Substitutions in a nanobody against a DRTGG domain

The target is a DRTGG domain-containing protein from an Armatimonadota bacterium: MRWSDLVAALDATEAVSAPDFEFENCAAADLLSDILGTDKEDFVILTGQASPQAIRTAIAVGALGMVVVRGKHLPAETIALAENHGVPLAVTRLRMFETCVTAGEHLWTSPSIKS

The starting nanobody, numbered sequentially along its chain: QVQLVESGGGLVQSGDSLRLSCTASGRTFSIFMMGWYRQAPGKRRELVADITSGGKTAYADSVKGRFTISRDNTKDTVYLQMNSLKPEDTAVYYCNAFDLGEIEDYWGKGTQVTVSS

Co-folded model of the target and the binder:
Amino acid sequence: MRWSDLVAALDATEAVSAPDFEFENCAAADLLSDILGTDKEDFVILTGQASPQAIRTAIAVGALGMVVVRGKHLPAETIALAENHGVPLAVTRLRMFETCVTAGEHLWTSPSIKS
Amino acid sequence: QVQLVESGGGLVQSGDSLRLSCTASGRTFSIFMMGWYRQAPGKRRELVADITSGGKTAYADSVKGRFTISRDNTKDTVYLQMNSLKPEDTAVYYCNAFDLGEIEDYWGKGTQVTVSS
Repeated sequence: MRWSDLVAALDATEAVSAPDFEFENCAAADLLSDILGTDKEDFVILTGQASPQAIRTAIAVGALGMVVVRGKHLPAETIALAENHGVPLAVTRLRMFETCVTAGEHLWTSPSIKS
Repeated sequence: QVQLVESGGGLVQSGDSLRLSCTASGRTFSIFMMGWYRQAPGKRRELVADITSGGKTAYADSVKGRFTISRDNTKDTVYLQMNSLKPEDTAVYYCNAFDLGEIEDYWGKGTQVTVSS
């Protein structure tokens, strides 16, 4: 699945843009400790967290990008960290359940391997 | 508990180089994301550079190509090599450690860097 397709499907706004890329999975959590526990590869994070710590967590686990749900305001520090590390960052008005369902519909209807 | 001690600040002239060091006390340095922040008088504290536990680096645009962050996990130390210093680099420089295990920040007391024209 391509990042641009996910952003469009979620009607999301990019706070930090990047060249388009492919990813194979999502990690959805509101607790940063749950994101830290992922062992997935080639994944995008779906989270309700808008803090700078969420970006630091994304970097640590090697996430390809992050989508913040519920239309949350992104602090300037969060955007700056994502920009400096080249982490694609978008915000959707959707809530976590709808975001996960939409991402899953697009991700698992493609020929990409499900893990 | 983690303590961070910065050193290497001082007064230098425009165009000079300076190397900051920050030593962490504690047993978990290797899992920290380390960073350098700075605050000039009347301004907000800003990120200068950071480095992941795995060694990936990022820089503020204002310092790219002039500053280099590095870490030595055997000495529990992070460095900031600052080349081609400008008066605009004058600030208090703070070391930061982000503990991924506890999801906690630790901050040093800061070291003054002053660049005269």

All structures and changes in binding described here are computed predictions that no measurement has confirmed.

The nanobody's D50, in CDR2, hydrogen-bonds to and rests against the target's H85, so what does D to L at position 50 do? Computed binding goes down, and the variant cannot be placed reliably. Leucine is similar in size but cannot make that hydrogen bond, which probably explains the loss.

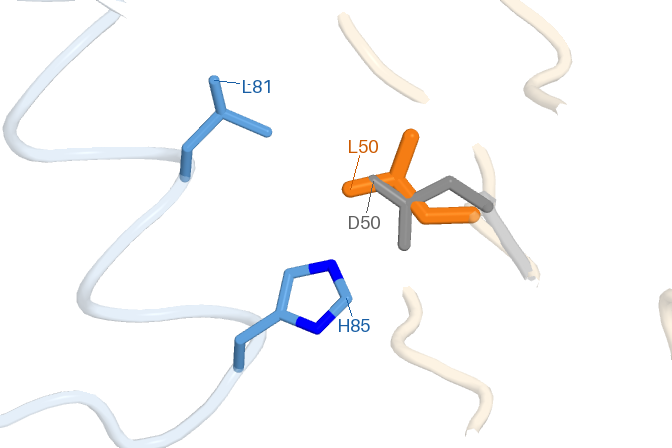
D to L at position 50, overlaid on the earlier pose near L81 and H85, with the old side chain gray, the new one orange and target residues blue. Dashes in these pictures mark polar contacts in a single prediction; the text follows the consensus of the predictions, so the two can differ.

What about D to S at position 105, where the CDR3 aspartate hydrogen-bonds to the target's Q53 and forms a salt bridge with its R56? This is predicted to weaken binding. The pose is uncertain, but a short, neutral serine cannot pair with arginine's charge.

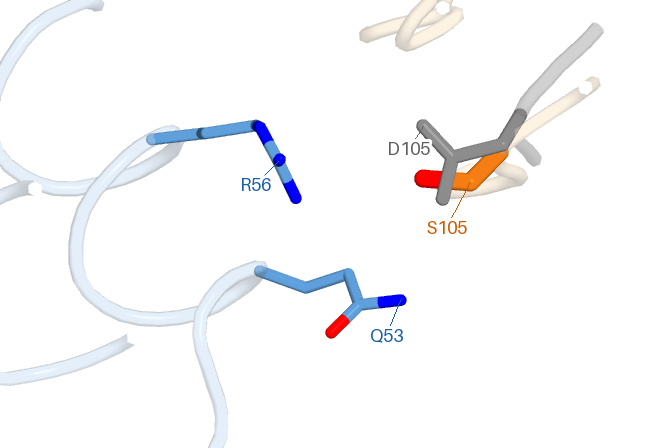
D to S at position 105, with target Q53 and R56.

How do I to L at position 31, G to E at position 54 and D to E at position 105 fare together, when only D105 has steady target contacts, with Q53 and R56? Predicted affinity increases, and this becomes the working design. E105 keeps the salt bridge but loses the Q53 bond and sits near the target's like-charged E77, while L31 and E54 make no lasting contact. In the nanobody's framework, Y37 gains a hydrogen bond to E77, and L47 now meets the target's L81. These contacts may account for the gain, though no single substitution can be credited.

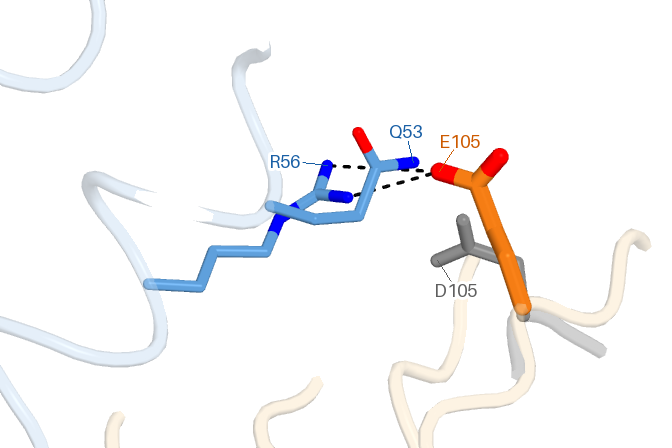
D to E at position 105, with target Q53 and R56.

The next round combines D to K at position 50, T to A at position 52 and L to Y at position 100. What follows, given that D50 bonds to the target's H85, T52 grazes its I59 and H85, and L100 in CDR3 now rests only on its A60? The variant ranks far lower, with no dependable pose. Reversing the charge beside H85 is a plausible cause, but the effects cannot be separated.

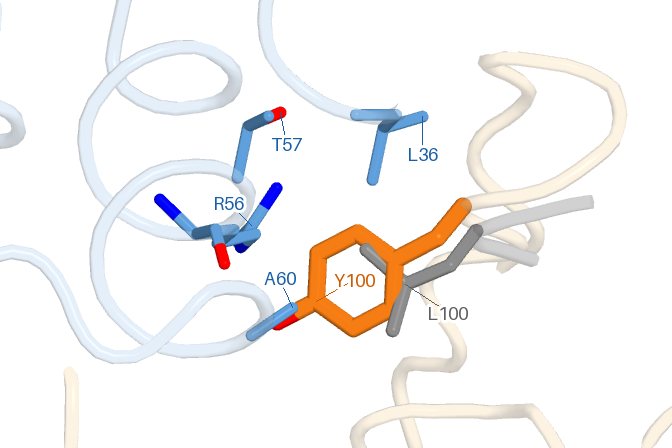
L to Y at position 100, overlaid on the earlier pose near target L36, R56, T57 and A60.

What happens with L to Q at position 100 alone, replacing the leucine that touches the target's A60? Computed binding drops sharply. Although the pose is unresolved, a polar amide likely suits alanine's nonpolar surface poorly.

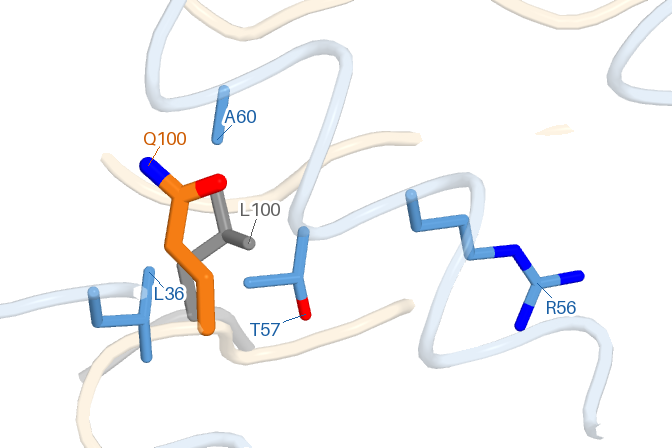
L to Q at position 100, with target L36, R56, T57 and A60.

Y59 in CDR2 only brushes the target's N84, while F98 in CDR3 lies against its Q53 and R56. What comes of Y to F at position 59 with F to T at position 98? The result is a much poorer predicted binder with no trustworthy placement. Losing the ring, a good stacking partner for arginine, is the likelier cause, though neither change is tested alone.

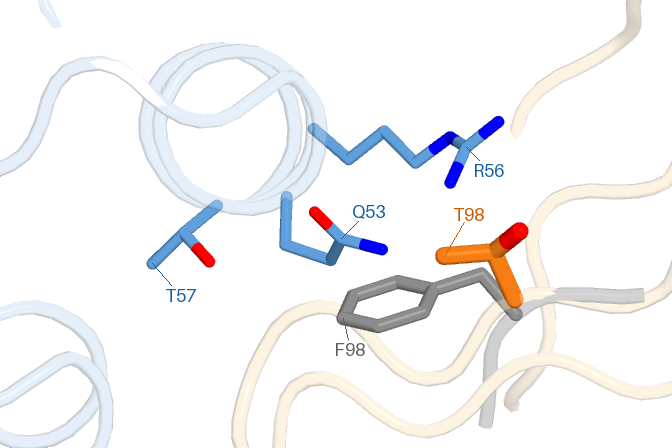
F to T at position 98, overlaid on the earlier pose near target Q53, R56 and T57.

How does the design respond to D to W at position 50, A to L at position 58 and L to G at position 100, where the old residues touch the target's H85, its N84 and H85, and its A60, respectively? Predicted affinity decreases steeply, and no clear pose emerges. Larger side chains may crowd the helix bearing H85, while glycine leaves nothing to cover A60.

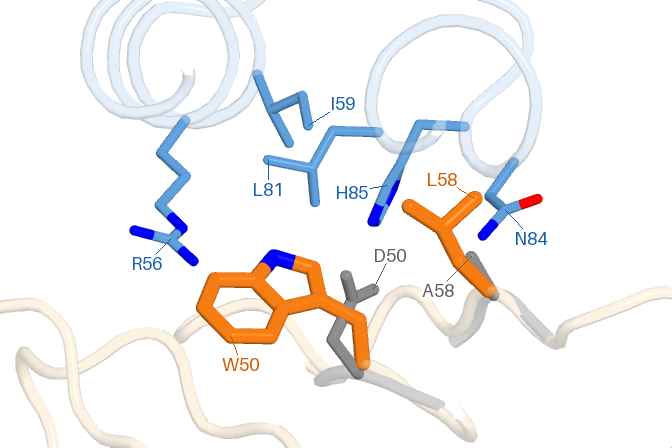
D to W at position 50 and A to L at position 58, overlaid on the earlier pose near target R56, I59, L81, N84 and H85.

What is the effect of Y to D at position 59 and F to D at position 98, replacing the rings near the target's N84 and against its Q53 and R56? The pair is predicted to weaken binding greatly, and the arrangement is uncertain. An acid might attract R56, but it probably cannot replace a broad aromatic face; position 59 may also contribute.

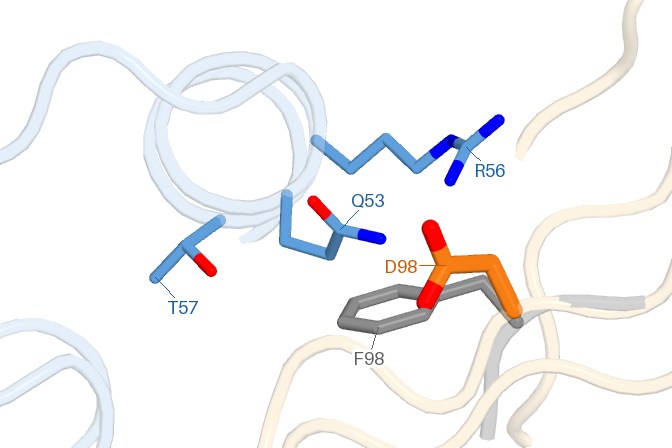
F to D at position 98, overlaid on the earlier pose near target Q53, R56 and T57.

With T52 left in place, how do D to K at position 50 and L to Y at position 100 fare at the contacts with the target's H85 and A60? The variant ranks far below the working design and lacks a reliable pose. The earlier loss therefore does not require the change at 52, though the roles of lysine and tyrosine remain entangled.

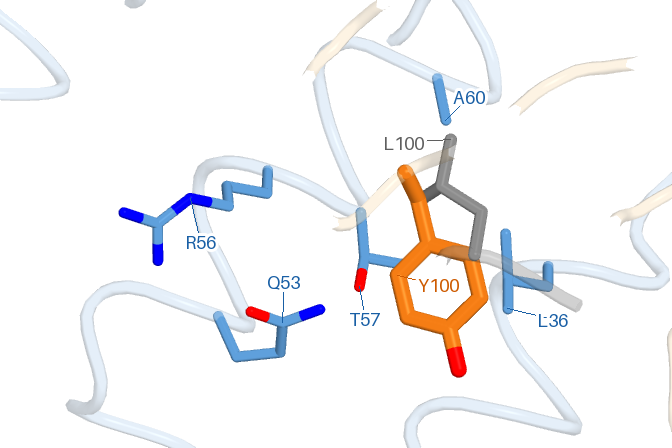
L to Y at position 100, with target L36, Q53, R56, T57 and A60.

Where does L to N at position 100 lead, at the same contact with the target's A60? Computed binding goes down, though less than with glutamine. The placement is doubtful, but both amides point to a preference for a nonpolar side chain.

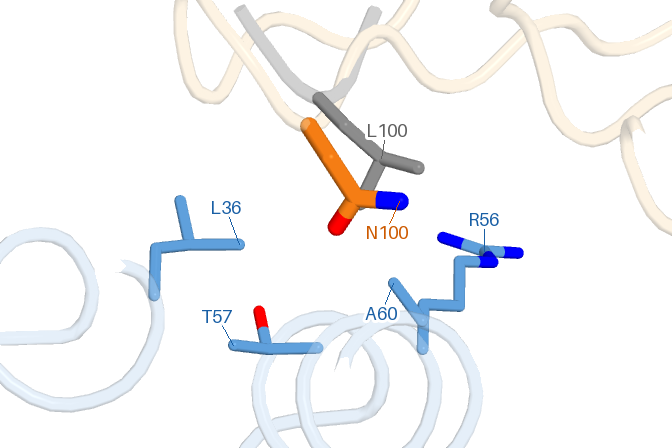
L to N at position 100, with target L36, R56, T57 and A60.

In CDR3, L100 touches the target's A60, and I103 lies on its L32, S33 and L36. What do L to F at position 100 and I to F at position 103 bring? Predicted affinity increases greatly, and both substitutions enter the working design. F100 reaches L36, R56 and T57 as well as A60, while F103 keeps isoleucine's partners. The rings probably bury more of this largely nonpolar helical surface, although their individual shares are unknown.

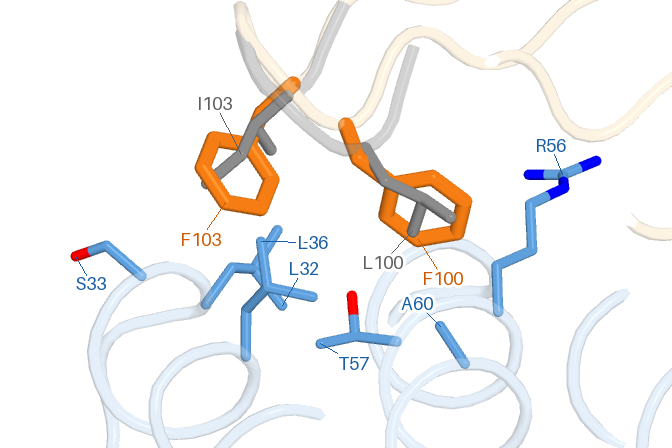
L to F at position 100 and I to F at position 103, with target L32, S33, L36, R56, T57 and A60.

What does M to H at position 33 do in CDR1, where methionine touches the target's R56 and H85? It gives a better predicted binder and is carried forward. H33 keeps R56 but lets go of H85, and the nanobody's L47 picks up the target's A80. Histidine's flat ring may suit arginine, but the contacts do not clearly explain the gain.

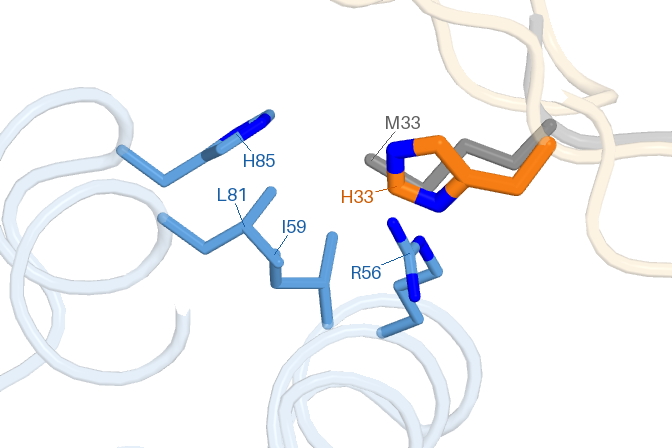
M to H at position 33, with target R56, I59, L81 and H85.

F100 spans the target's L36, R56, T57 and A60, so how does F to P at position 100 compare? It ranks far lower and has no settled pose. Proline likely covers too little of the patch and may distort the loop.

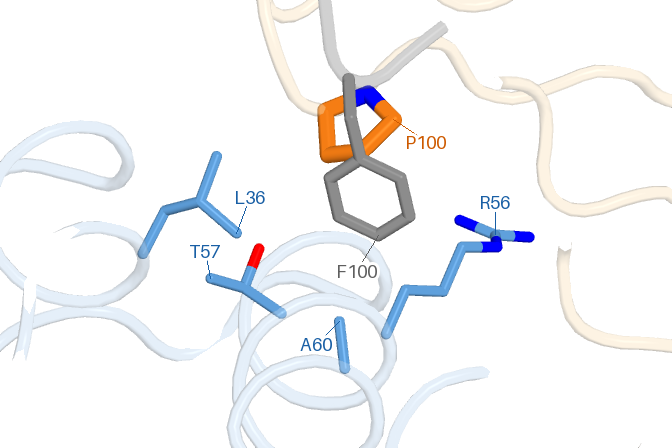
F to P at position 100, overlaid on the earlier pose near target L36, R56, T57 and A60.

What results from D to E at position 50, the partner of the target's H85, plus F to Y at position 98, which lies on its Q53 and R56? Computed binding falls a long way, leaving the pose in doubt. Both changes are conservative, suggesting that at least one site has little room for extra length or a hydroxyl.

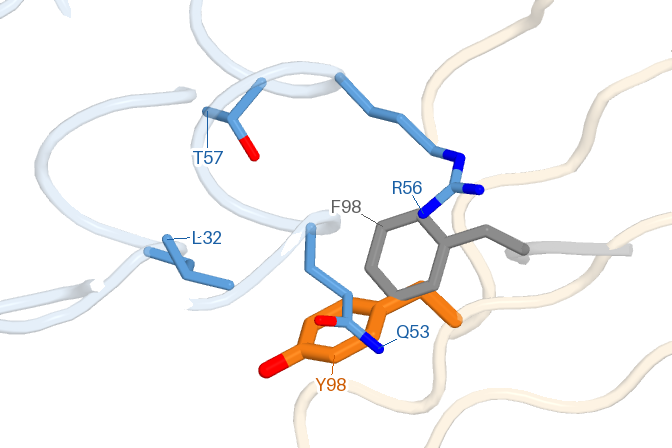
F to Y at position 98, with target L32, Q53, R56 and T57.

The nanobody's N96 hydrogen-bonds to the target's R56, alongside the contacts of D50 with H85 and F98 with Q53 and R56. What about D to T at position 50, N to I at position 96 and F to Y at position 98? They are predicted to weaken binding severely, with no credible placement. Isoleucine cannot keep asparagine's hydrogen bond, but any of these changes could be responsible.

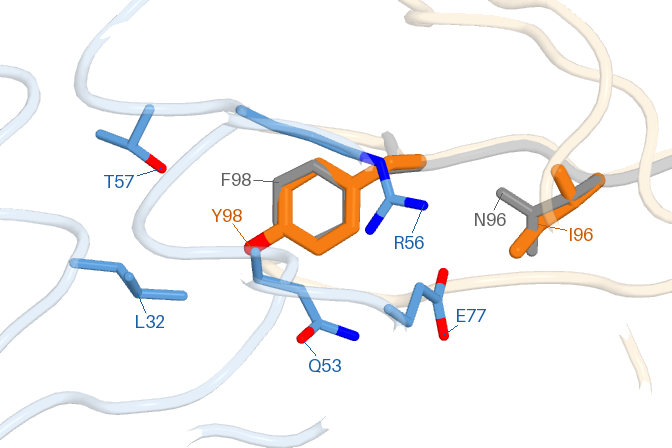
F to Y at position 98 and N to I at position 96, overlaid on the earlier pose near target L32, Q53, R56, T57 and E77.

K56 and Y59 of the nanobody skim the target's H85 and N84, respectively, while F100 covers its L36, R56, T57 and A60. How do K to D at position 56, Y to W at position 59 and F to Y at position 100 fare? Predicted affinity decreases markedly. D56 has no steady contact, and W59 still just brushes N84. Y100 keeps R56 and A60 and hydrogen-bonds to the R56 backbone, but loses L36 and T57. The new bond may not repay that lost packing, though the other substitutions could matter too.

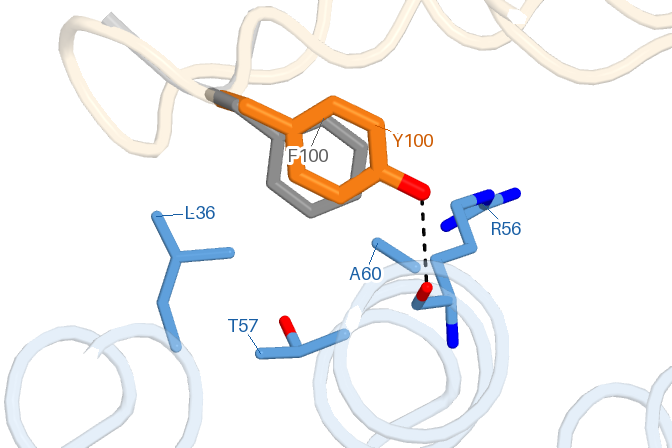
F to Y at position 100, with target L36, R56, T57 and A60.

What does F to N at position 103 do, where the ring rests on the target's L32, S33 and L36? The variant is a poorer predicted binder. N103 only grazes L32, probably being too small and polar to cover the leucines.

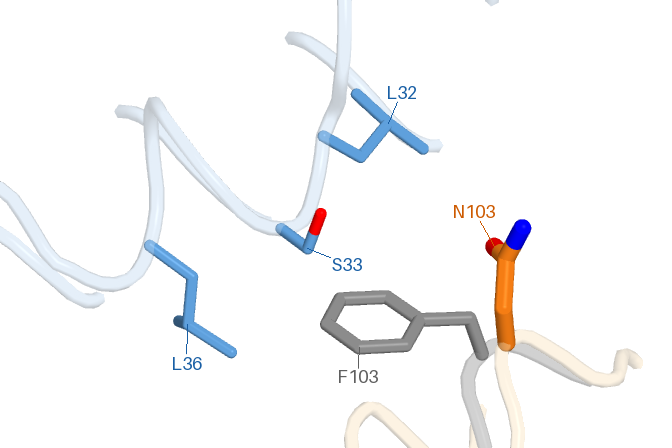
F to N at position 103, with target L32, S33 and L36.

The best design overall carries L31, H33, E54, F100, F103 and E105. It ranks far above the start in predicted binding and has a confidently modelled interface, in which E105 again hydrogen-bonds to Q53.

Its sequence is: QVQLVESGGGLVQSGDSLRLSCTASGRTFSLFHMGWYRQAPGKRRELVADITSEGKTAYADSVKGRFTISRDNTKDTVYLQMNSLKPEDTAVYYCNAFDFGEFEEYWGKGTQVTVSS

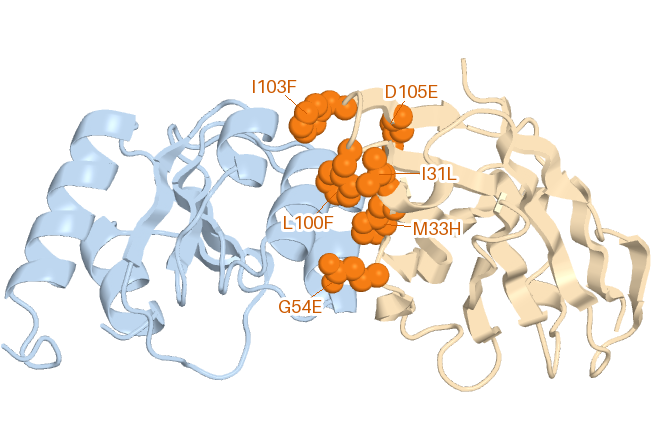
The final complex, with the target pale blue, the nanobody pale orange and side chains that differ from the start as orange spheres.

The predictions favor large nonpolar side chains at nanobody positions 100 and 103, ideally phenylalanine among those tried, to cover the target's L32, S33, L36, T57 and A60. They also favor surrounding the target's R56 with an acid at 105, rings at 33 and 98, and hydrogen bonds from Y37 and N96. On the helix bearing the target's H85, the preferred arrangement has D50 bonding to the histidine, a small A58 beside it and L47 against A80 and L81.

The predictions argue against polar amides at 100 or 103, proline at 100 and loss of the charge at 105. Every variant that replaces D50 or F98 also ranks lower, although F98 is only ever changed along with other residues.